# Nanobody design against a Capnocytophaga canimorsus SprT-like domain-containing protein

Target sequence: MKDTFFIRLLNDVLKRDKLEKHLKKVIAYTFEQMEKYEVDYTLFFTKSRRYKGCCFGATKKIALVLTYGRSNFYYNLADVKNTILHEIAHAVVGVRYGHRKEWQDKAREMGVTWTKKYRR

Starting nanobody: QVQLVESGGGLVQAGGSLRLSCAASGRNFVLLGNGWFRQAPGKEREFVAVVVWFVGRTDYAHSVKGRFTISRDNAKNTVYLQMNSLKPEDTAVYYCAVPVIYTEGDNDLYWGQGTQVTVSS

Backbone model:
Amino acid sequence: MKDTFFIRLLNDVLKRDKLEKHLKKVIAYTFEQMEKYEVDYTLFFTKSRRYKGCCFGATKKIALVLTYGRSNFYYNLADVKNTILHEIAHAVVGVRYGHRKEWQDKAREMGVTWTKKYRR
Amino acid sequence: QVQLVESGGGLVQAGGSLRLSCAASGRNFVLLGNGWFRQAPGKEREFVAVVVWFVGRTDYAHSVKGRFTISRDNAKNTVYLQMNSLKPEDTAVYYCAVPVIYTEGDNDLYWGQGTQVTVSS
């Protein structure tokens, strides 16, 4: 017997609205940047109404949100790439710094943009 | 490469409970979902439970519905299978499986080495 229920379910979800192609671009970029900045973290996708990404330093994971608010997926690749670099900056400097100067300096060096004002 | 490590198996009396864990690690790895399968001696491997994390969908084999619950820890690369009200017919090697998305080529399914669950009368 083939394990087809799990594979069929996954493929149905992935093929909607060209999700699979979009995910492959996001995954390729994330691993390229993780290699560049020498960050050995695991990537996983999740849902959230509160954040676009999250870095978990203790377990070395980066979460990316594909369904945010009422949107099922990030379709603006530039916004997703900026979110990826934002989280990698946390991994590089250490999550204990939050968005303080240590993070801001590294994020700026990496080309990350943000509109929220953080304490320096 | 992806590595999957199952744990939490063992010997338990009928009516008892066990919690299986599946920890995934590796480079160039993304965790989209997880499945649990089992194989009893002399039988074919059968589906037990599946989760697709980014849509929040879970499904179970009819024989385990209401007794088994698949869950995850978003802060960890760990998936759990909570098995309650265990019966002798639940005796099997339990395998964790994860889908892998490659940037090139076909997607694949990685399997763990399995953990033994034995339910005695």
């Amino acid at each position: 017997m083939k394990d087809t229920f799990f594979i069929r379910l996954l493929n149905d979800v992935l093929k909607r609205d060209k999700l699979e192609k979009h995910l492959k671009k996001v995954i390729a970029y994330t691993f390229e940047q993780m290699e560049k900045y020498e960050v050995d973290y695991t990537l996983f996708f999740t849902k959230s109404r509160r954040y676009k990404g999250c870095c978990f330093g203790a377990t070395k994971k980066i979460a990316l949100v594909l369904t945010y608010g009422r949107s099922n997926f990030y379709y603006n690749l530039a916004d997703v790439k900026n979110t990826i670099l934002h989280e990698i900056a946390h991994a590089v400097v250490g999550v204990r710094y939050g968005h303080r100067k240590e993070w801001q300096d590294k994020a700026r060096e990496m080309g990350v943009t943000w509109t929220k004002k953080y304490r320096r | 490469q992806v590595q999957l490590v199952e744990s939490g198996g063992g010997l338990v009396q009928a009516g008892g409970s066990l919690r299986l864990s599946c920890a995934a690690s590796g480079r160039n790895f993304v965790l989209l979902g997880n499945g649990w399968f089992r194989q009893a001696p002399g039988k074919e491997r059968e589906f037990v439970a599946v989760v697709v994390w980014f849509v929040g969908r879970t499904d179970y084999a009819h024989s385990v519905k209401g007794r088994f619950t698949i869950s995850r820890d978003n802060a960890k690369n760990t998936v759990y299978l909570q098995m309650n009200s265990l019966k002798p017919e639940d005796t099997a090697v339990y395998y964790c499986a994860v889908p892998v998305i490659y940037t090139e080529g076909d997607n694949d399914l990685y399997w763990g080495q399995g953990t033994q669950v034995t339910v005695s009368s």

The site spans a helical face of the target, including Phe6, Leu10, Glu20, Ile27 and Glu35, and nearby strand residues such as Phe45. Numbering is sequential along each chain and follows no antibody scheme.

All structures and effects described here come from computational prediction, not measurement. Each step is compared with the baseline, the best design up to that point. Substitutions are always in the nanobody.

## 1. G35Y and L109Y

Placing tyrosines in CDR1 and CDR3 is expected to leave affinity about the same. Neither this variant nor the starting design docks reliably in the model, so there are no contacts to interpret. The start remains the baseline.

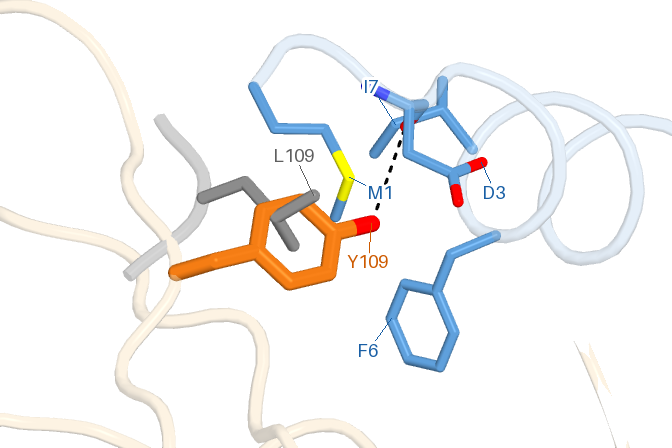
L109Y near target Asp3, Phe6 and Ile7, with the old side chain gray, the new one orange and target residues blue, as in all close-ups. Only one of the repeated predictions is pictured each time, with dashes for its possible hydrogen bonds; a bond that most other predictions lack is treated as absent in the text.

## 2. F54Y and P99Q

Little change in affinity is expected from this pair. Contacts do emerge: Tyr54 in CDR2 rests against target Val13, Leu19, Phe45 and Leu66, while Gln99 in CDR3 meets target Leu10 and hydrogen-bonds to Asn11. They bring no clear advantage, and the baseline stands.

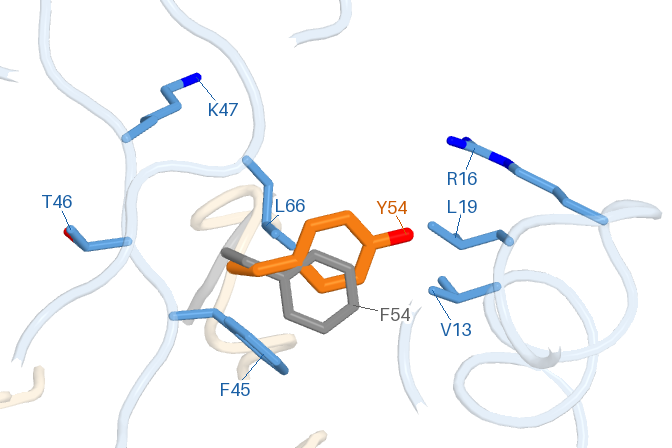
F54Y with target Val13, Leu19, Phe45 and Leu66.

## 3. V30A and G35K

These CDR1 substitutions are expected to reduce affinity and are dropped. One trims a hydrophobic side chain and the other adds a long, charged one, but without a dependable binding pose the cause stays unclear.

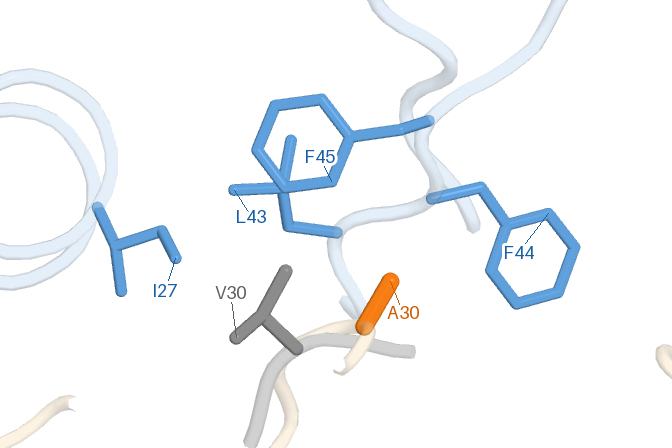
V30A near target Ile27, Leu43, Phe44 and Phe45.

## 4. N28L, D59S and L109F

With one substitution in each CDR, affinity is expected to hold roughly steady. The nanobody becomes more hydrophobic and loses a negative charge, yet its placement remains uncertain. None of the three is kept.

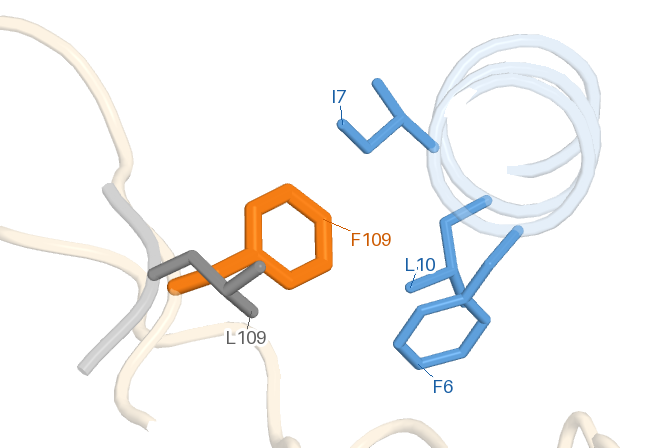
L109F near target Phe6, Ile7 and Leu10.

## 5. N28R

Arginine at this CDR1 position is expected to enhance affinity. Where Asn28 has no reliable placement, Arg28 lies against target Phe31 and forms a salt bridge with Glu35. Its long side chain and positive tip suit an aromatic ring beside an acid, which probably helps anchor the loop. N28R enters the baseline.

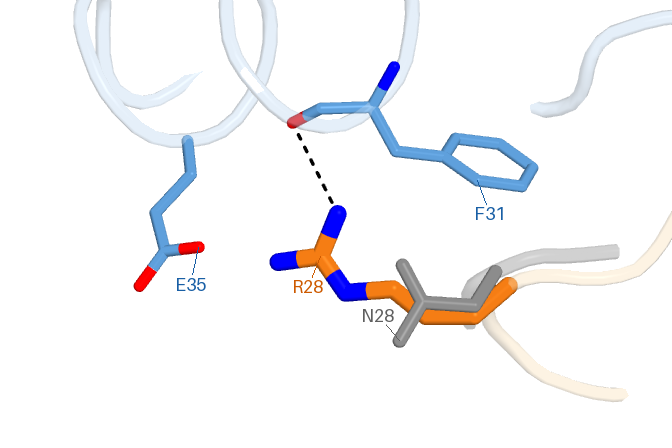
N28R with target Phe31 and Glu35.

## 6. V55I

This CDR2 substitution is expected to make no appreciable difference to affinity. Ile55 keeps valine's contact with target Val13 and also reaches Tyr68. The extra methylene apparently adds little, so Val55 stays.

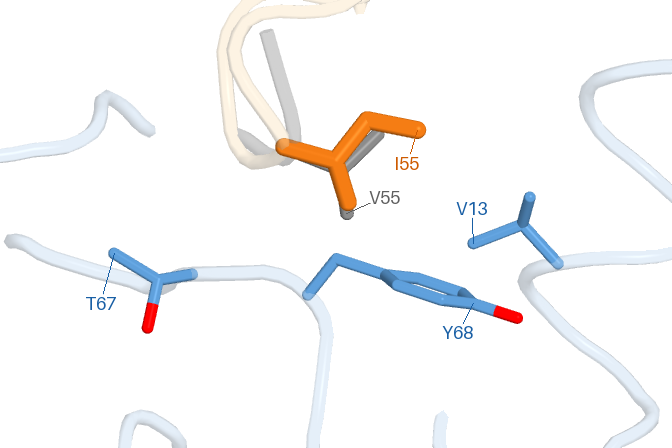
V55I with target Val13 and Tyr68.

## 7. P99E

Affinity is expected to be essentially unchanged by glutamate here. Pro99 touches target Phe6 and Leu10, whereas Glu99 retains only Leu10. Meanwhile, the backbone of nanobody Gly105 gains a hydrogen bond to target Lys24. The loss and gain may offset each other, and the substitution is set aside.

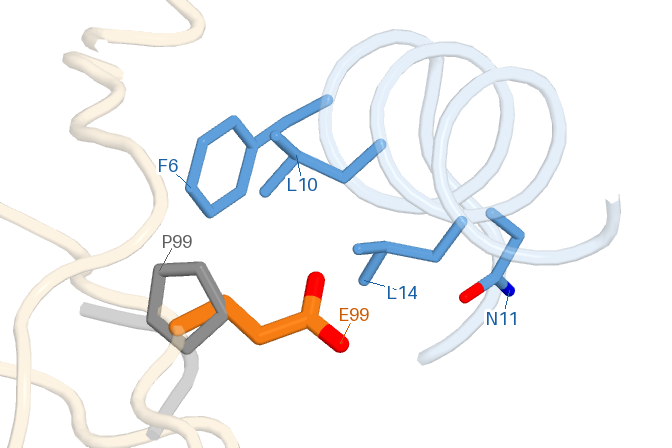
P99E near target Phe6, Leu10, Asn11 and Leu14.

## 8. P99T and N107R

Together, these CDR3 substitutions are expected to enhance affinity, and both join the baseline. Thr99 preserves proline's contacts with target Phe6 and Leu10. Asn107 offers a hydrogen bond to target Glu20; Arg107 instead forms a salt bridge with it, hydrogen-bonds to Asn11 and lies along Leu14. The bond from nanobody Gly105 to target Lys24 also returns.

Arginine's reach and charge are a plausible explanation, although neither substitution is tested alone.

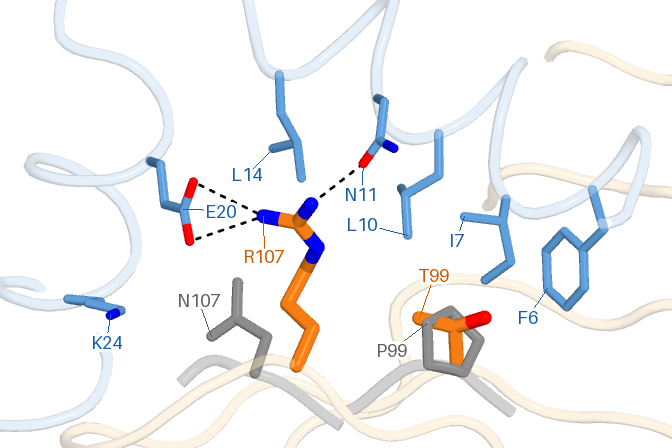
N107R and P99T with target Phe6, Leu10, Asn11, Leu14 and Glu20.

## 9. F29G, V52I and D108K

Enhanced affinity is expected from this trio, which is carried forward. In CDR2, Ile52 adds target Phe6 to valine's contacts with Leu9 and Leu10. Position 29 only grazes target Phe31 and Leu43 with either residue, and position 108 has no lasting contact with either charge.

Elsewhere, nanobody Arg57 gains contact with target Leu9 and nanobody Ile101 with target Leu23, while Arg28 slips off the target's Phe31. Fuller coverage of the hydrophobic face may explain the gain, but the credit cannot be divided.

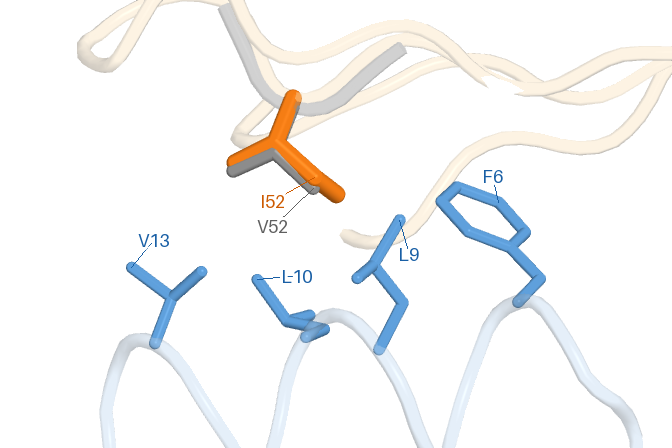
V52I with target Phe6, Leu9, Leu10 and Val13.

## 10. G29F and T103A

Restoring Phe29 while shortening CDR3 residue 103 is expected to enhance affinity, giving a new baseline. The substituted positions do not explain this directly: Phe29 still only brushes the target, and Ala103 meets target Ile27 and Ala28 as threonine does.

The loops may settle differently. Nanobody Arg28 regains target Phe31, nanobody Phe54 reaches target Leu66, and the nanobody's Tyr102 backbone hydrogen-bonds to target Lys24. Its Leu32 loses contact with target Phe45.

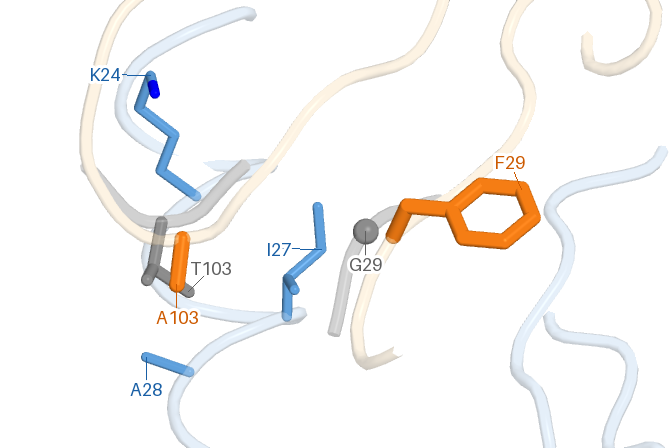
T103A and G29F, with target Lys24, Ile27 and Ala28 drawn.

## 11. A97T and R107Y

This CDR3 pair is expected to reduce affinity sharply and is rejected. Thr97 loses alanine's contact with target Phe6. Tyr107 still lies against target Leu14 and Glu20, but swaps the salt bridge for a hydrogen bond and gives up Asn11.

The nanobody also loses its Ile101 contact with target Leu23 and its Tyr102 bond to target Lys24. Either the lost charge or the branched side chain at 97 could be unsettling the loop.

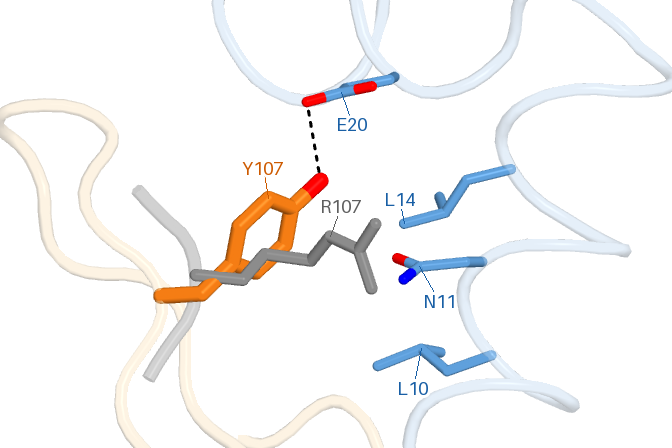
R107Y with target Asn11, Leu14 and Glu20.

## 12. F29Y, V30Y and L109Y

With three added tyrosines, affinity is expected to be greatly reduced, so the baseline is retained. Tyr29 remains marginal to the interface. Val30 sits among target Ile27, Leu43 and Phe45, and Tyr30 trades Leu43 for Phe44. Tyr109 keeps leucine's contact with target Phe6 but loses Asp3.

Nanobody Arg72, Tyr102 and Ala103 lose their links to target Phe44, Lys24 and Ile27, respectively, suggesting that the added bulk shifts the fit.

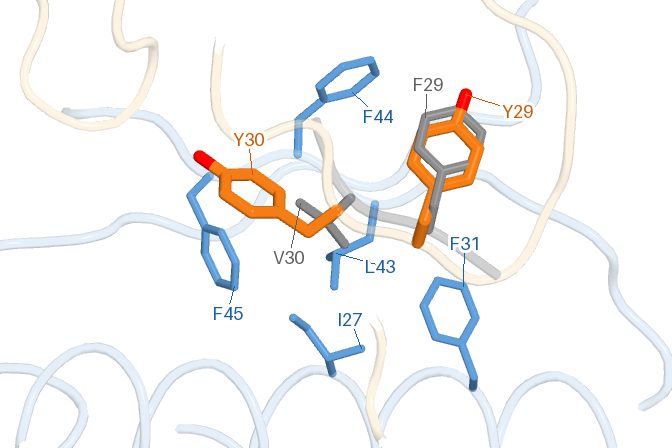
V30Y and F29Y with target Ile27, Phe31, Leu43, Phe44 and Phe45.

## 13. R28T and L109I

A large reduction in affinity is expected here, and neither substitution is kept. Short, neutral Thr28 loses the salt bridge to target Glu35 and scarcely reaches Phe31. Ile109 moves from target Asp3 and Phe6 to Ile7.

Nanobody Asn74 picks up target Phe44, but CDR3 loses packing against target Glu20 and Leu23, along with its Tyr102 backbone bond. Given step 5, removing Arg28 probably contributes to the decline.

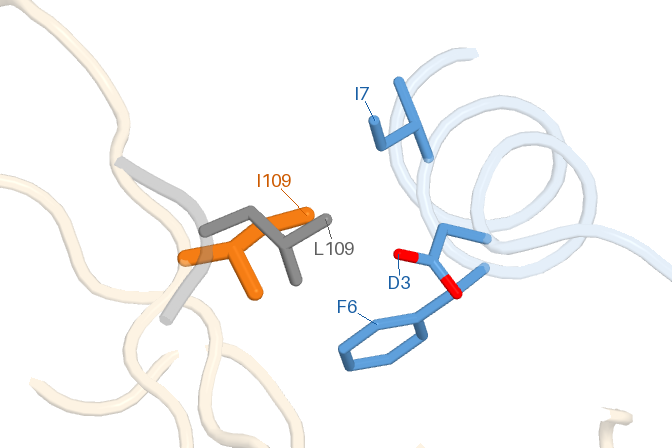
L109I with target Asp3, Phe6 and Ile7.

## 14. R28L, T99W and G105Y

This combination is expected to reduce affinity substantially and is discarded. Leu28 cannot pair with target Glu35 and only skims Phe31 and nearby residues. Trp99 keeps target Leu10 but exchanges Phe6 for Asn11 and Leu14. Tyr105 lies against target Glu20, Lys24 and Ile27, without glycine's backbone bond to Lys24.

Nanobody Ile101 and Tyr102 also lose their hold around target Lys24, and nanobody Arg57 approaches the like-charged target Arg16. New contacts from the nanobody's Arg72 and Ala103 apparently fail to compensate.

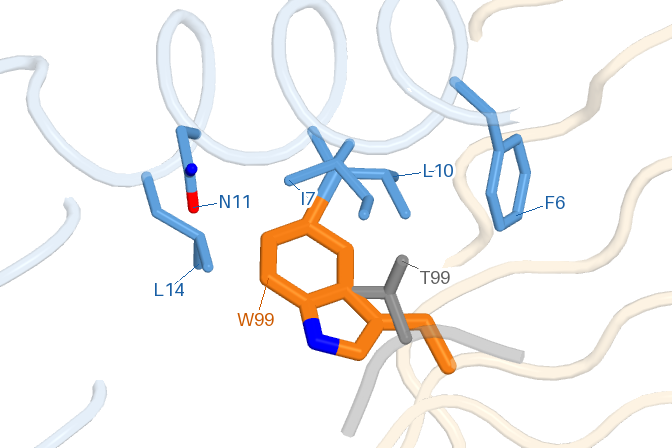
T99W with target Phe6, Leu10, Asn11 and Leu14.

## 15. V30M and T99S

Affinity is expected to be reduced by this pair, which is not adopted. Met30 keeps valine's target contacts and adds Phe44. Ser99, lacking threonine's methyl group, holds target Phe6 but loses Leu10, and nanobody Ala103 leaves target Ile27. Thinner CDR3 packing may be responsible, though methionine could also contribute.

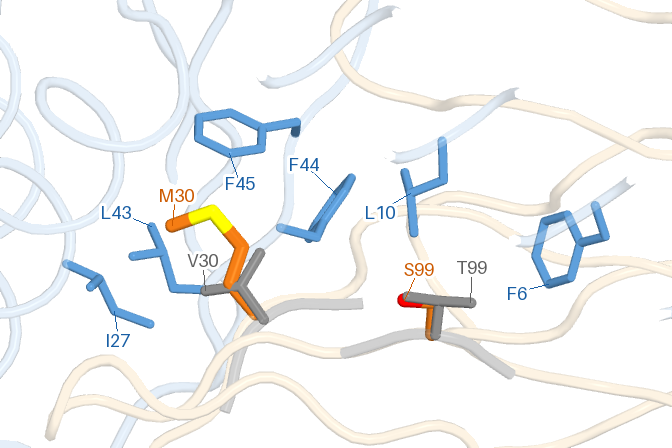
V30M and T99S with target Phe6, Leu10, Ile27, Leu43, Phe44 and Phe45.

## The best design and what the target favors

The best design comes from step 10 and carries N28R, V52I, P99T, T103A, N107R and D108K. Its predicted affinity is far higher than that of the start, with moderate confidence in the modelled interface.

Final nanobody: QVQLVESGGGLVQAGGSLRLSCAASGRRFVLLGNGWFRQAPGKEREFVAVVIWFVGRTDYAHSVKGRFTISRDNAKNTVYLQMNSLKPEDTAVYYCAVTVIYAEGDRKLYWGQGTQVTVSS

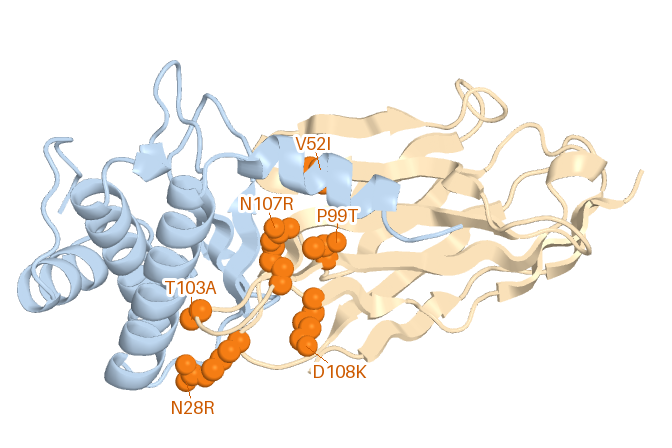
The final complex, with the target pale blue, the nanobody pale orange and side chains that differ from the start as orange spheres.

The predictions favor a hydrophobic center with long, positive side chains reaching the target's glutamates. Nanobody Arg28 pairs with target Glu35 and has the clearest support, from a single substitution. Nanobody Arg107 pairs with target Glu20, though its evidence comes from combined changes.

Target Phe6, Leu9 and Leu10 are covered by compact, largely nonpolar groups on the nanobody's Val50, Ile52, Ala97, Thr99 and Leu109, aided by framework Phe37. The nanobody's Phe54 adds aromatic packing at target Val13, Phe45 and Leu66. Around target Ile27, the models favor nanobody Val30, Ile101 and Ala103, with CDR3 backbone at 102 and 105 free to hydrogen-bond to target Lys24.

The predictions argue against removing either of these arginines or putting bulky aromatics at nanobody positions 30, 99 and 105, although those losses all involve several substitutions at once. An added contact alone is not enough, particularly when it comes at the cost of a salt bridge or the CDR3 grip around target Lys24.